# Mutating an antibody Fv against Enterocin A Immunity

An aspartate, its carboxylate and backbone both available to a binding partner, marked one side of the site on Enterocin A Immunity, a protein from unclassified Lachnospiraceae. Helices and loops supplied the rest. All structures and binding effects described here were computed, and however plausible, they remain predictions.

Target sequence: MNKFKKDTLLPILYDLALDETTQEDERKIIIDAKNRLETGEDFLTTVSKLKGGLMIVSADHILTENVLKLYSELLRQYPKRDIFGLPGGFIV

Starting Fv: VH: EVQLQQSGAELVRPGALVKLSCKASGFSITDQSMHWVKQRPEQGLELIGWIDPKKGTTIYDPKFQDKASITADTSSNTAYLQLSSLTSEDTAVYYCARLIGPRNNYWGQGTTLTVSS VL: DIKMTQSPSSMSASLGESVTITCKASRDIDDYLSWYQQKPWKSPKTLIYYTEYLIDGVPSRFSGSGSGQDYSLTISSLESDDTATYYCLQYDDDNGTFGSGTKLELK

Predicted complex (target, then binder):
């Protein structure tokens, strides 16, 4: 329920990157976000990039269940993101 | 194998109407957005518009709002581009494509439309 | 309405060189930019999505970078097969905008 911080988001990204069910295109986005947080890049910028990448993947195919849970929570916590013109992107 | 197969070349007169087709195989068009792209001879690429067949949403570049009609038939797994009131400016190759996404983006082979009086 | 300024419009380069093609958007497009290659007489194909991610099967000598309004495609170790026209596409709005293209010829 609390907003993500580096110390709460990073373990989730690590677990998803290692999860064998994570699809390769999802894993690329997740590993990039993990690496950005580990190197001290701005947290909100990293969250924005992670969200955008997962949105593009979701427009292409259904996200895996655990990646979808992360994506859904990111959308809930950061709801004023600009509308992206890929309307096929969300699969429950 | 994923493939987008477009209809054959068209030679039409000014003022006519034409309907171009793009049949998908190896995936369902309800799973993907489909884009249409225009390329005039020796010119660049222009986005015409796109459809989300699952939601039934269609978006057009303002330049094509009164020229183009994009539809899809999910039972035949085929997307369509209809062009009306044809002029010489409509002479081009028309592509259907999946433009955005991480997996191998697919482009049709293109359909040549020639508008000649 | 987002304008895309792609440069150069054409260029020649030698085998083994590196080249960089740029696209500038009229506003921040938040990394929503992809790169396409069109070889003579062929349909285009996608090289890179979301600024930097390579499509599977694209050689790693292609790379994308940028942020905000400024984006680049770099092709290192040029091969004769790289003779093509390259386009960027921004999609930070409902319809997207292609750049005008860069024609690359090998000497």
């Amino acid at each position: 329920m609390n907003k993500f911080k580096k110390d709460t988001l990073l373990p989730i990204l690590y677990d998803l990157a290692l999860d064998e069910t994570t699809q390769e295109d999802e894993r690329k986005i997740i590993i990039d976000a993990k690496n950005r947080l580990e190197t001290g890049e701005d947290f909100l910028t990293t969250v924005s990039k992670l969200k955008g990448g997962l949105m593009i993947v979701s427009a292409d195919h259904i996200l895996t269940e655990n990646v979808l849970k992360l994506y859904s929570e990111l959308l809930r916590q950061y709801p004023k993101r600009d509308i992206f013109g890929l309307p096929g992107g969300f699969i429950v | 194998e994923v493939q987008l197969q477009q209809s054959g070349a068209e030679l039409v007169r000014p003022g006519a109407l034409v309907k171009l087709s793009c049949k998908a195989s190896g995936f369902s068009i309800t799973d993907q957005s489909m884009h249409w792209v225009k390329q005039r001879p020796e010119q660049g690429l222009e986005l015409i518009g796109w459809i989300d067949p699952k939601k039934g949403t269609t978006i057009y570049d303002p330049k094509f709002q009164d020229k183009a009609s994009i539809t899809a038939d999910t039972s035949s797994n085929t997307a369509y581009l209809q062009l009306s009131s044809l002029t010489s400016e409509d002479t081009a190759v028309y592509y259907c494509a999946r433009l955005i996404g991480p997996r191998n983006n697919y482009w049709g082979q293109g359909t040549t439309l020639t508008v000649s009086s | 309405d987002i304008k895309m300024t792609q440069s150069p419009s054409s260029m020649s380069a030698s085998l083994g060189e590196s080249v960089t093609i740029t696209c500038k958007a009229s506003r921040d497009i938040d990394d929503y930019l992809s790169w396409y290659q069109q070889k003579p007489w062929k349909s285009p194909k996608t090289l890179i999505y979301y600024t930097e991610y390579l499509i599977d099967g694209v050689p790693s000598r292609f790379s994308g970078s940028g942020s905000g309004q400024d984006y680049s495609l770099t092709i290192s170790s040029l091969e004769s097969d790289d003779t093509a026209t390259y386009y960027c596409l921004q999609y930070d709005d409902d319809n997207g905008t292609f750049g005008s293209g860069t024609k690359l010829e090998l000497k």

Numbering is sequential along each chain. Antibody residues are labelled heavy or light, and all others belong to the target. Each mutant was built on, and compared with, the best design so far.

## Light Asp30Ser + Tyr53Arg

Light Asp30 in CDR-L1 grazed Ser48, while light Tyr53 in CDR-L2 lay against Ile29 and hydrogen-bonded to Asp32. Predicted binding was far weaker, and the complex could not be modelled reliably. Arginine might pair with Asp32 but would probably cover Ile29 poorly, although neither mutation was tested alone.

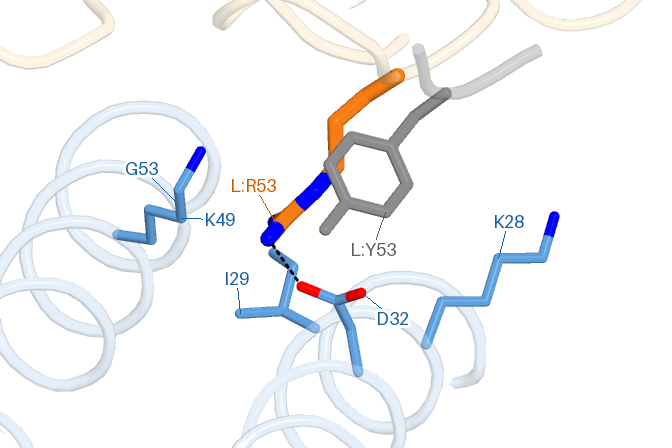
Light Tyr53Arg near Ile29 and Asp32, with the old side chain gray, the new one orange and target residues blue. These views use one predicted model apiece and draw its polar contacts as dashes; the text goes by what most predictions agree on, which may be fewer bonds.

## Light Tyr49Ser + Tyr53Arg

The same arginine was combined with a mutation of framework light Tyr49, which rested on Ile56. This mutant was far inferior by the score, with no dependable pose. Removing both rings probably uncovered the target's isoleucines.

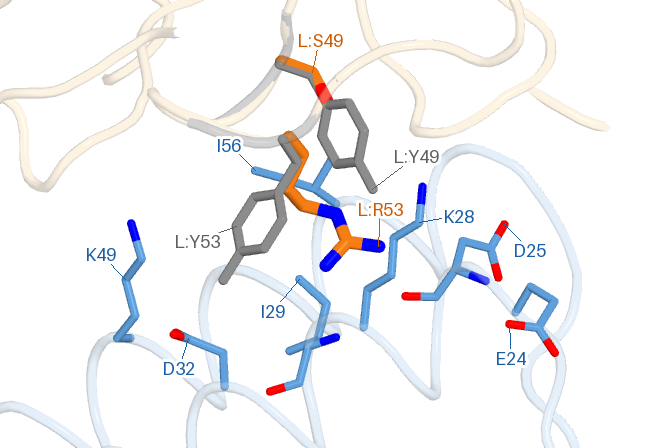
Light Tyr49Ser + Tyr53Arg near Ile29, Asp32 and Ile56, overlaid on the earlier pose.

## Heavy Gly101Tyr

Heavy Gly101 in CDR-H3 brushed Ile56 and Asp60. Tyrosine was predicted to be strongly deleterious, leaving the binding mode uncertain. The loop may have had no room for a ring.

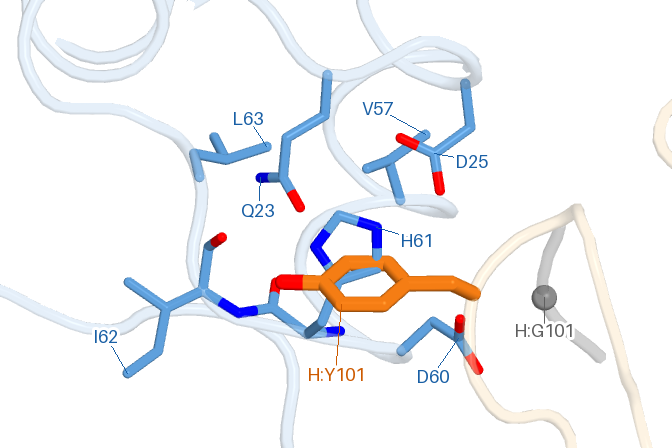
Heavy Gly101Tyr near Val57, Asp60 and His61, overlaid on the earlier pose.

## Heavy Pro102Asp + light Asp93Tyr

Heavy Pro102 nestled against Asp25, Val57 and Asp60, whereas light Asp93 in CDR-L3 scarcely reached Gly85. Predicted binding became far weaker, and no trustworthy complex emerged. A carboxylate between target aspartates would probably be repelled, though the tyrosine may also have contributed.

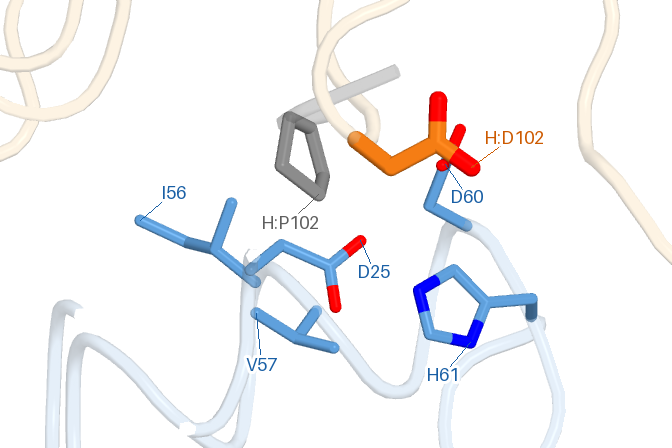
Heavy Pro102Asp near Asp25, Val57 and Asp60, overlaid on the earlier pose.

## Heavy Gly101Glu

Glutamate next replaced the glycine beside Ile56 and Asp60. By the score it was far inferior, and its placement was unresolved. Asp60 may have repelled it, but the similar result with tyrosine suggested a need for glycine's small size or backbone freedom.

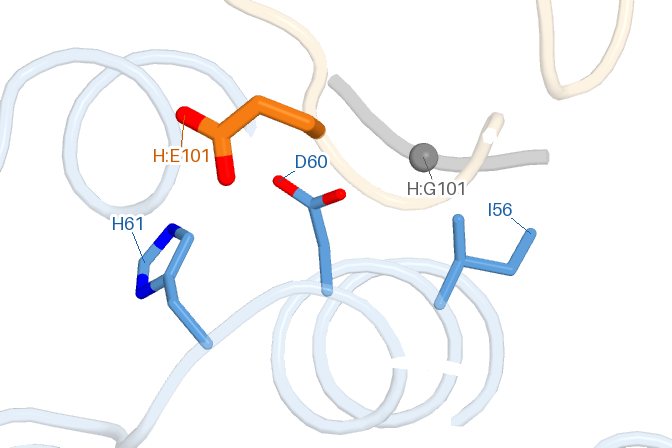
Heavy Gly101Glu near Ile56, Asp60 and His61, overlaid on the earlier pose.

## Light Tyr50Leu + Tyr53Val

Light Tyr50 covered Lys49, Gly52, Gly53 and Ile56 and hydrogen-bonded to the Lys49 backbone, while light Tyr53 met Ile29 and Asp32. The pair was predicted to be highly deleterious and gave no credible pose. Glycines leave a flat patch on a helix, which probably suited a ring, and neither aliphatic replacement could hydrogen-bond.

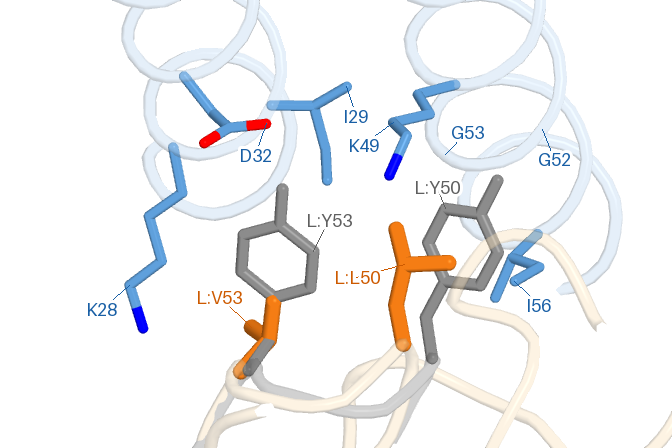
Light Tyr50Leu + Tyr53Val near Ile29, Asp32, Lys49 and Gly53.

## Heavy Thr57His + light Tyr50Ile

Heavy Thr57 in CDR-H2 had no lasting target contact, while light Tyr50 covered the glycine patch. Predicted binding was much weaker, with the docking uncertain. Loss of the tyrosine seemed the likelier cause, given its extensive contacts.

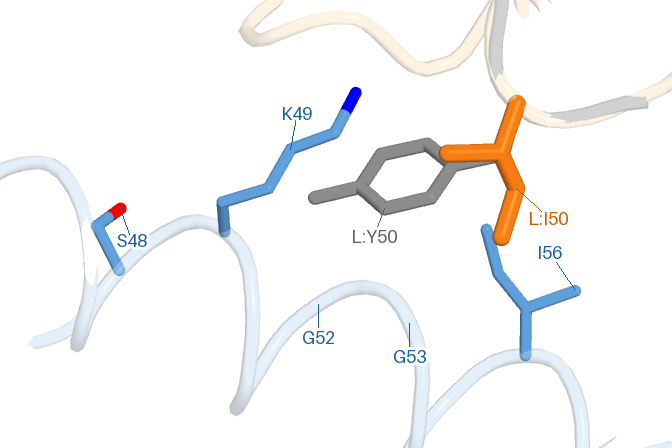
Light Tyr50Ile near Lys49, Gly52, Gly53 and Ile56, overlaid on the earlier pose.

## Light Tyr32His + Tyr53Phe

Light Tyr32 in CDR-L1 leaned on Gly52, Met55 and Ile56, and light Tyr53 offered its hydroxyl to Asp32. The mutant proved far inferior by the score and could not be placed reliably. Histidine may have been too polar for the methionine and isoleucine, or the lost hydroxyl at light 53 may have mattered.

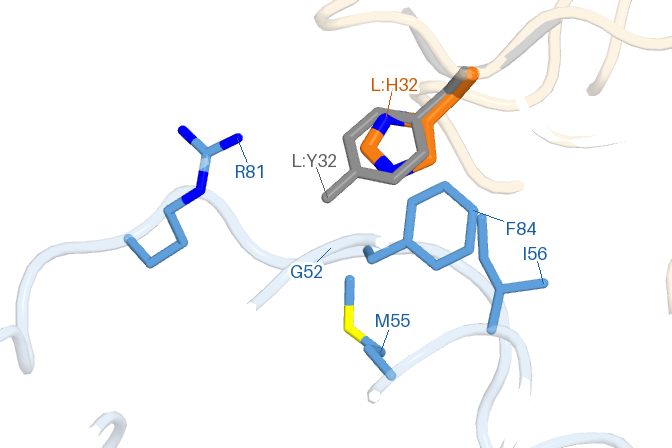
Light Tyr32His near Gly52, Met55 and Ile56, overlaid on the earlier pose.

## Light Asp31Ile + Tyr50His

Both original residues engaged Lys49, light Asp31 through a salt bridge and light Tyr50 through packing and a bond to its backbone. The predicted effect was severely deleterious, with no convincing complex. Isoleucine could not pair with the charge, and histidine probably lacked tyrosine's reach.

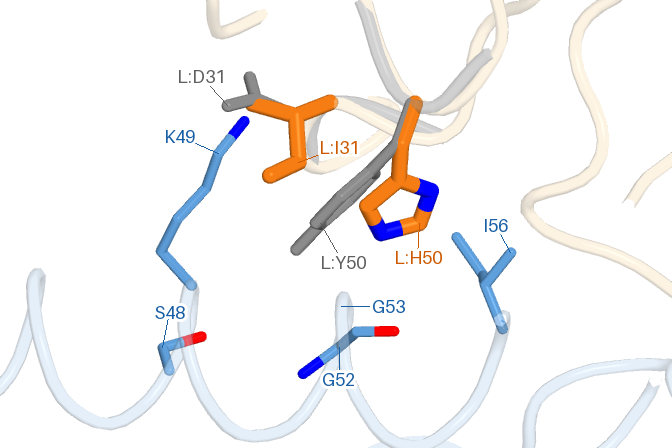
Light Asp31Ile + Tyr50His near Lys49, Gly52 and Gly53, overlaid on the earlier pose.

## Light Asp30Glu + Tyr32Gly

Light Asp30 lay at the fringe by Ser48, and light Tyr32 covered Gly52, Met55 and Ile56. Predicted binding was weaker, and the pose was again doubtful. Deleting the ring probably cost hydrophobic contact, though that did not explain why the decline was smaller than in the histidine mutant at light 32.

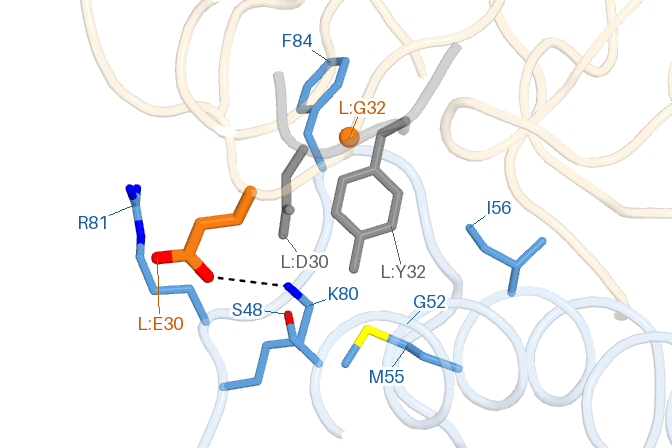
Light Asp30Glu + Tyr32Gly near Ser48, Met55 and Ile56.

## Heavy Gln32His + light Asp93Thr

Heavy Gln32 in CDR-H1 hydrogen-bonded to the Asp60 backbone, and light Asp93 skimmed Gly85. The combination was predicted to be beneficial and became the best design so far. The histidine packed against Asp60, while the threonine's backbone hydrogen-bonded to that of Phe84. Light Leu54 gained a backbone bond to Lys28, and heavy Arg103 lost its bond to Gln23. Either mutation may have improved the fit.

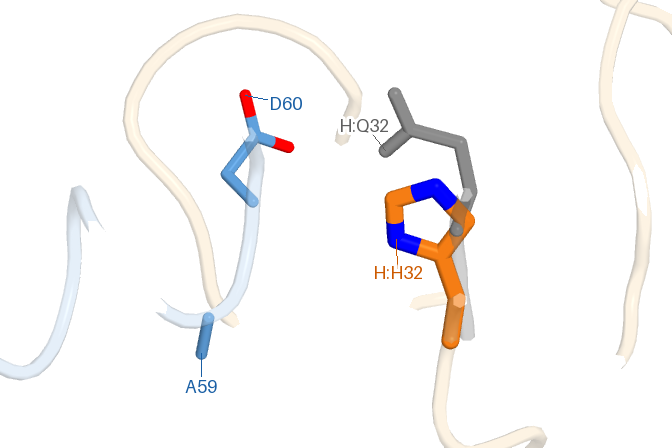
Heavy Gln32His near Ala59 and Asp60.

## Heavy Asn104Leu

Heavy Asn104 in CDR-H3 made no persistent contact with the target. Leucine was superior by the score and was carried forward. It packed against Asp60 and bonded to it through its own backbone. Heavy Arg103 exchanged a salt bridge with Asp60 for a backbone bond and regained Gln23. Leucine probably helped seat the loop around the aspartate.

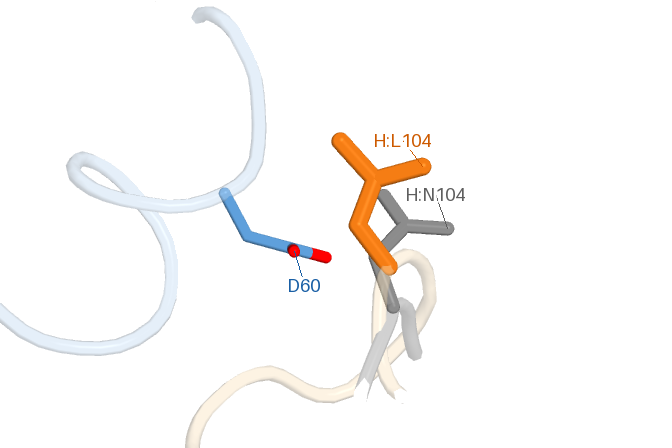
Heavy Asn104Leu beside Asp60.

## Heavy Pro102Asn

This mutation altered the proline lying against Asp25, Val57 and Asp60. Predicted binding was far weaker, and no reliable pose remained. Because asparagine is uncharged, repulsion could not explain both substitutions here. Proline's rigidity and nonpolar ring probably mattered.

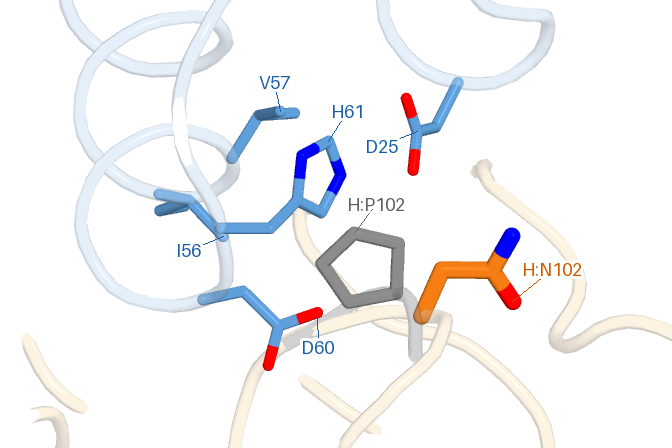
Heavy Pro102Asn near Asp25, Val57 and Asp60, overlaid on the earlier pose.

## Light Tyr32Phe + Tyr91Ile

Light Tyr32 contacted Gly52, Met55 and Ile56, and light Tyr91 in CDR-L3 also touched Ile56. Predicted binding was stronger, and both mutations were retained. The phenylalanine kept the old contacts and added Lys80 and Ile83, while the isoleucine met Phe84. Heavy Lys55 and heavy Arg98 gained bonds to the backbones of Gly85 and Ala59, respectively. Heavy Ile100 shifted from Ile56 to Ala59, and heavy Arg103 lost its bond to His61. Together, the less polar side chains may have accommodated the target's hydrophobic loop better.

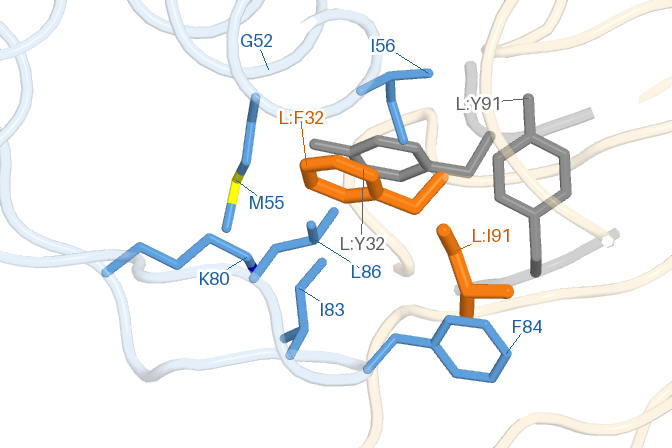
Light Tyr32Phe + Tyr91Ile near Met55, Ile56, Ile83 and Phe84.

## Heavy His32Leu + light Ile91Phe

Heavy His32 by now both touched Asp60 and bonded to its backbone, and light Ile91 rested on Phe84. The mutant was inferior by the score and was set aside. Leucine kept the packing without the hydrogen bond, and phenylalanine touched Ile56 as well as Phe84. Heavy Ile100 lost Ala59 and Leu86, and heavy Lys55 lost Gly85. The missing bond or crowding by the ring could have been responsible.

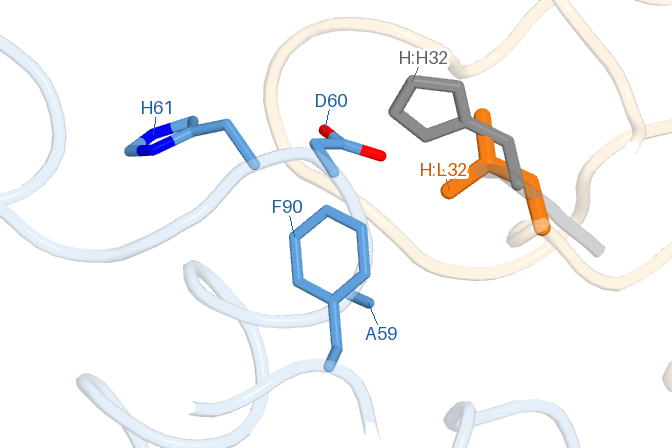
Heavy His32Leu near Ala59, Asp60 and His61.

## Light Phe32Trp

Light Phe32 spanned Gly52, Met55, Ile56, Lys80 and Ile83. Tryptophan was predicted to be strongly deleterious. It kept the helix contacts but lost Lys80 and Ile83. The salt bridge from light Asp30 to Lys80 also disappeared, as did the bonds from heavy Lys55 to Gly85 and light Tyr50 to Lys49. The larger ring probably displaced the target loop.

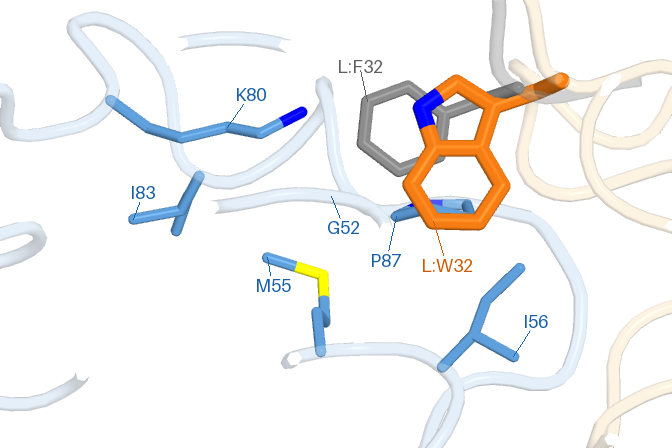
Light Phe32Trp near Met55, Ile56, Lys80 and Ile83.

## What the target asks of a binder

The best design overall carried heavy Gln32His + Asn104Leu and light Tyr32Phe + Tyr91Ile + Asp93Thr. Its interface was modelled confidently, and its predicted binding was far stronger than at the start.

Final Fv: VH: EVQLQQSGAELVRPGALVKLSCKASGFSITDHSMHWVKQRPEQGLELIGWIDPKKGTTIYDPKFQDKASITADTSSNTAYLQLSSLTSEDTAVYYCARLIGPRLNYWGQGTTLTVSS VL: DIKMTQSPSSMSASLGESVTITCKASRDIDDFLSWYQQKPWKSPKTLIYYTEYLIDGVPSRFSGSGSGQDYSLTISSLESDDTATYYCLQIDTDNGTFGSGTKLELK

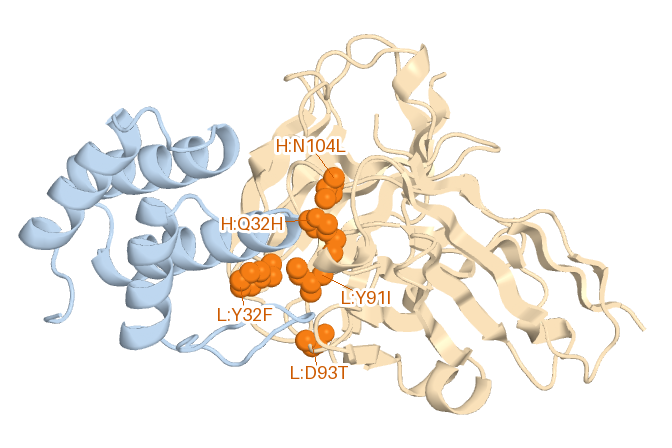
The final complex, with the target pale blue, the binder pale orange and mutated side chains as orange spheres.

Around Asp60, the predictions favored heavy Gly101, Pro102 and Leu104, with a hydrogen-bonding histidine at heavy 32. Heavy Arg98 and Arg103 supplied positive charge for Asp60 and Asp25. Along the helices, they favored keeping light Tyr49, Tyr50 and Tyr53 over Ile56, the glycine patch and Ile29, although these were only mutated in pairs. Acidic light residues 30, 31, 52 and 92 complemented the target's lysines and arginines. Toward Ile83 and Phe84, the preferred combination was phenylalanine at light 32, isoleucine at light 91 and threonine at light 93.

The predictions argued against larger residues at heavy 101, polar replacements for heavy Pro102, removal of the light-chain rings covering the helices, and tryptophan at light 32.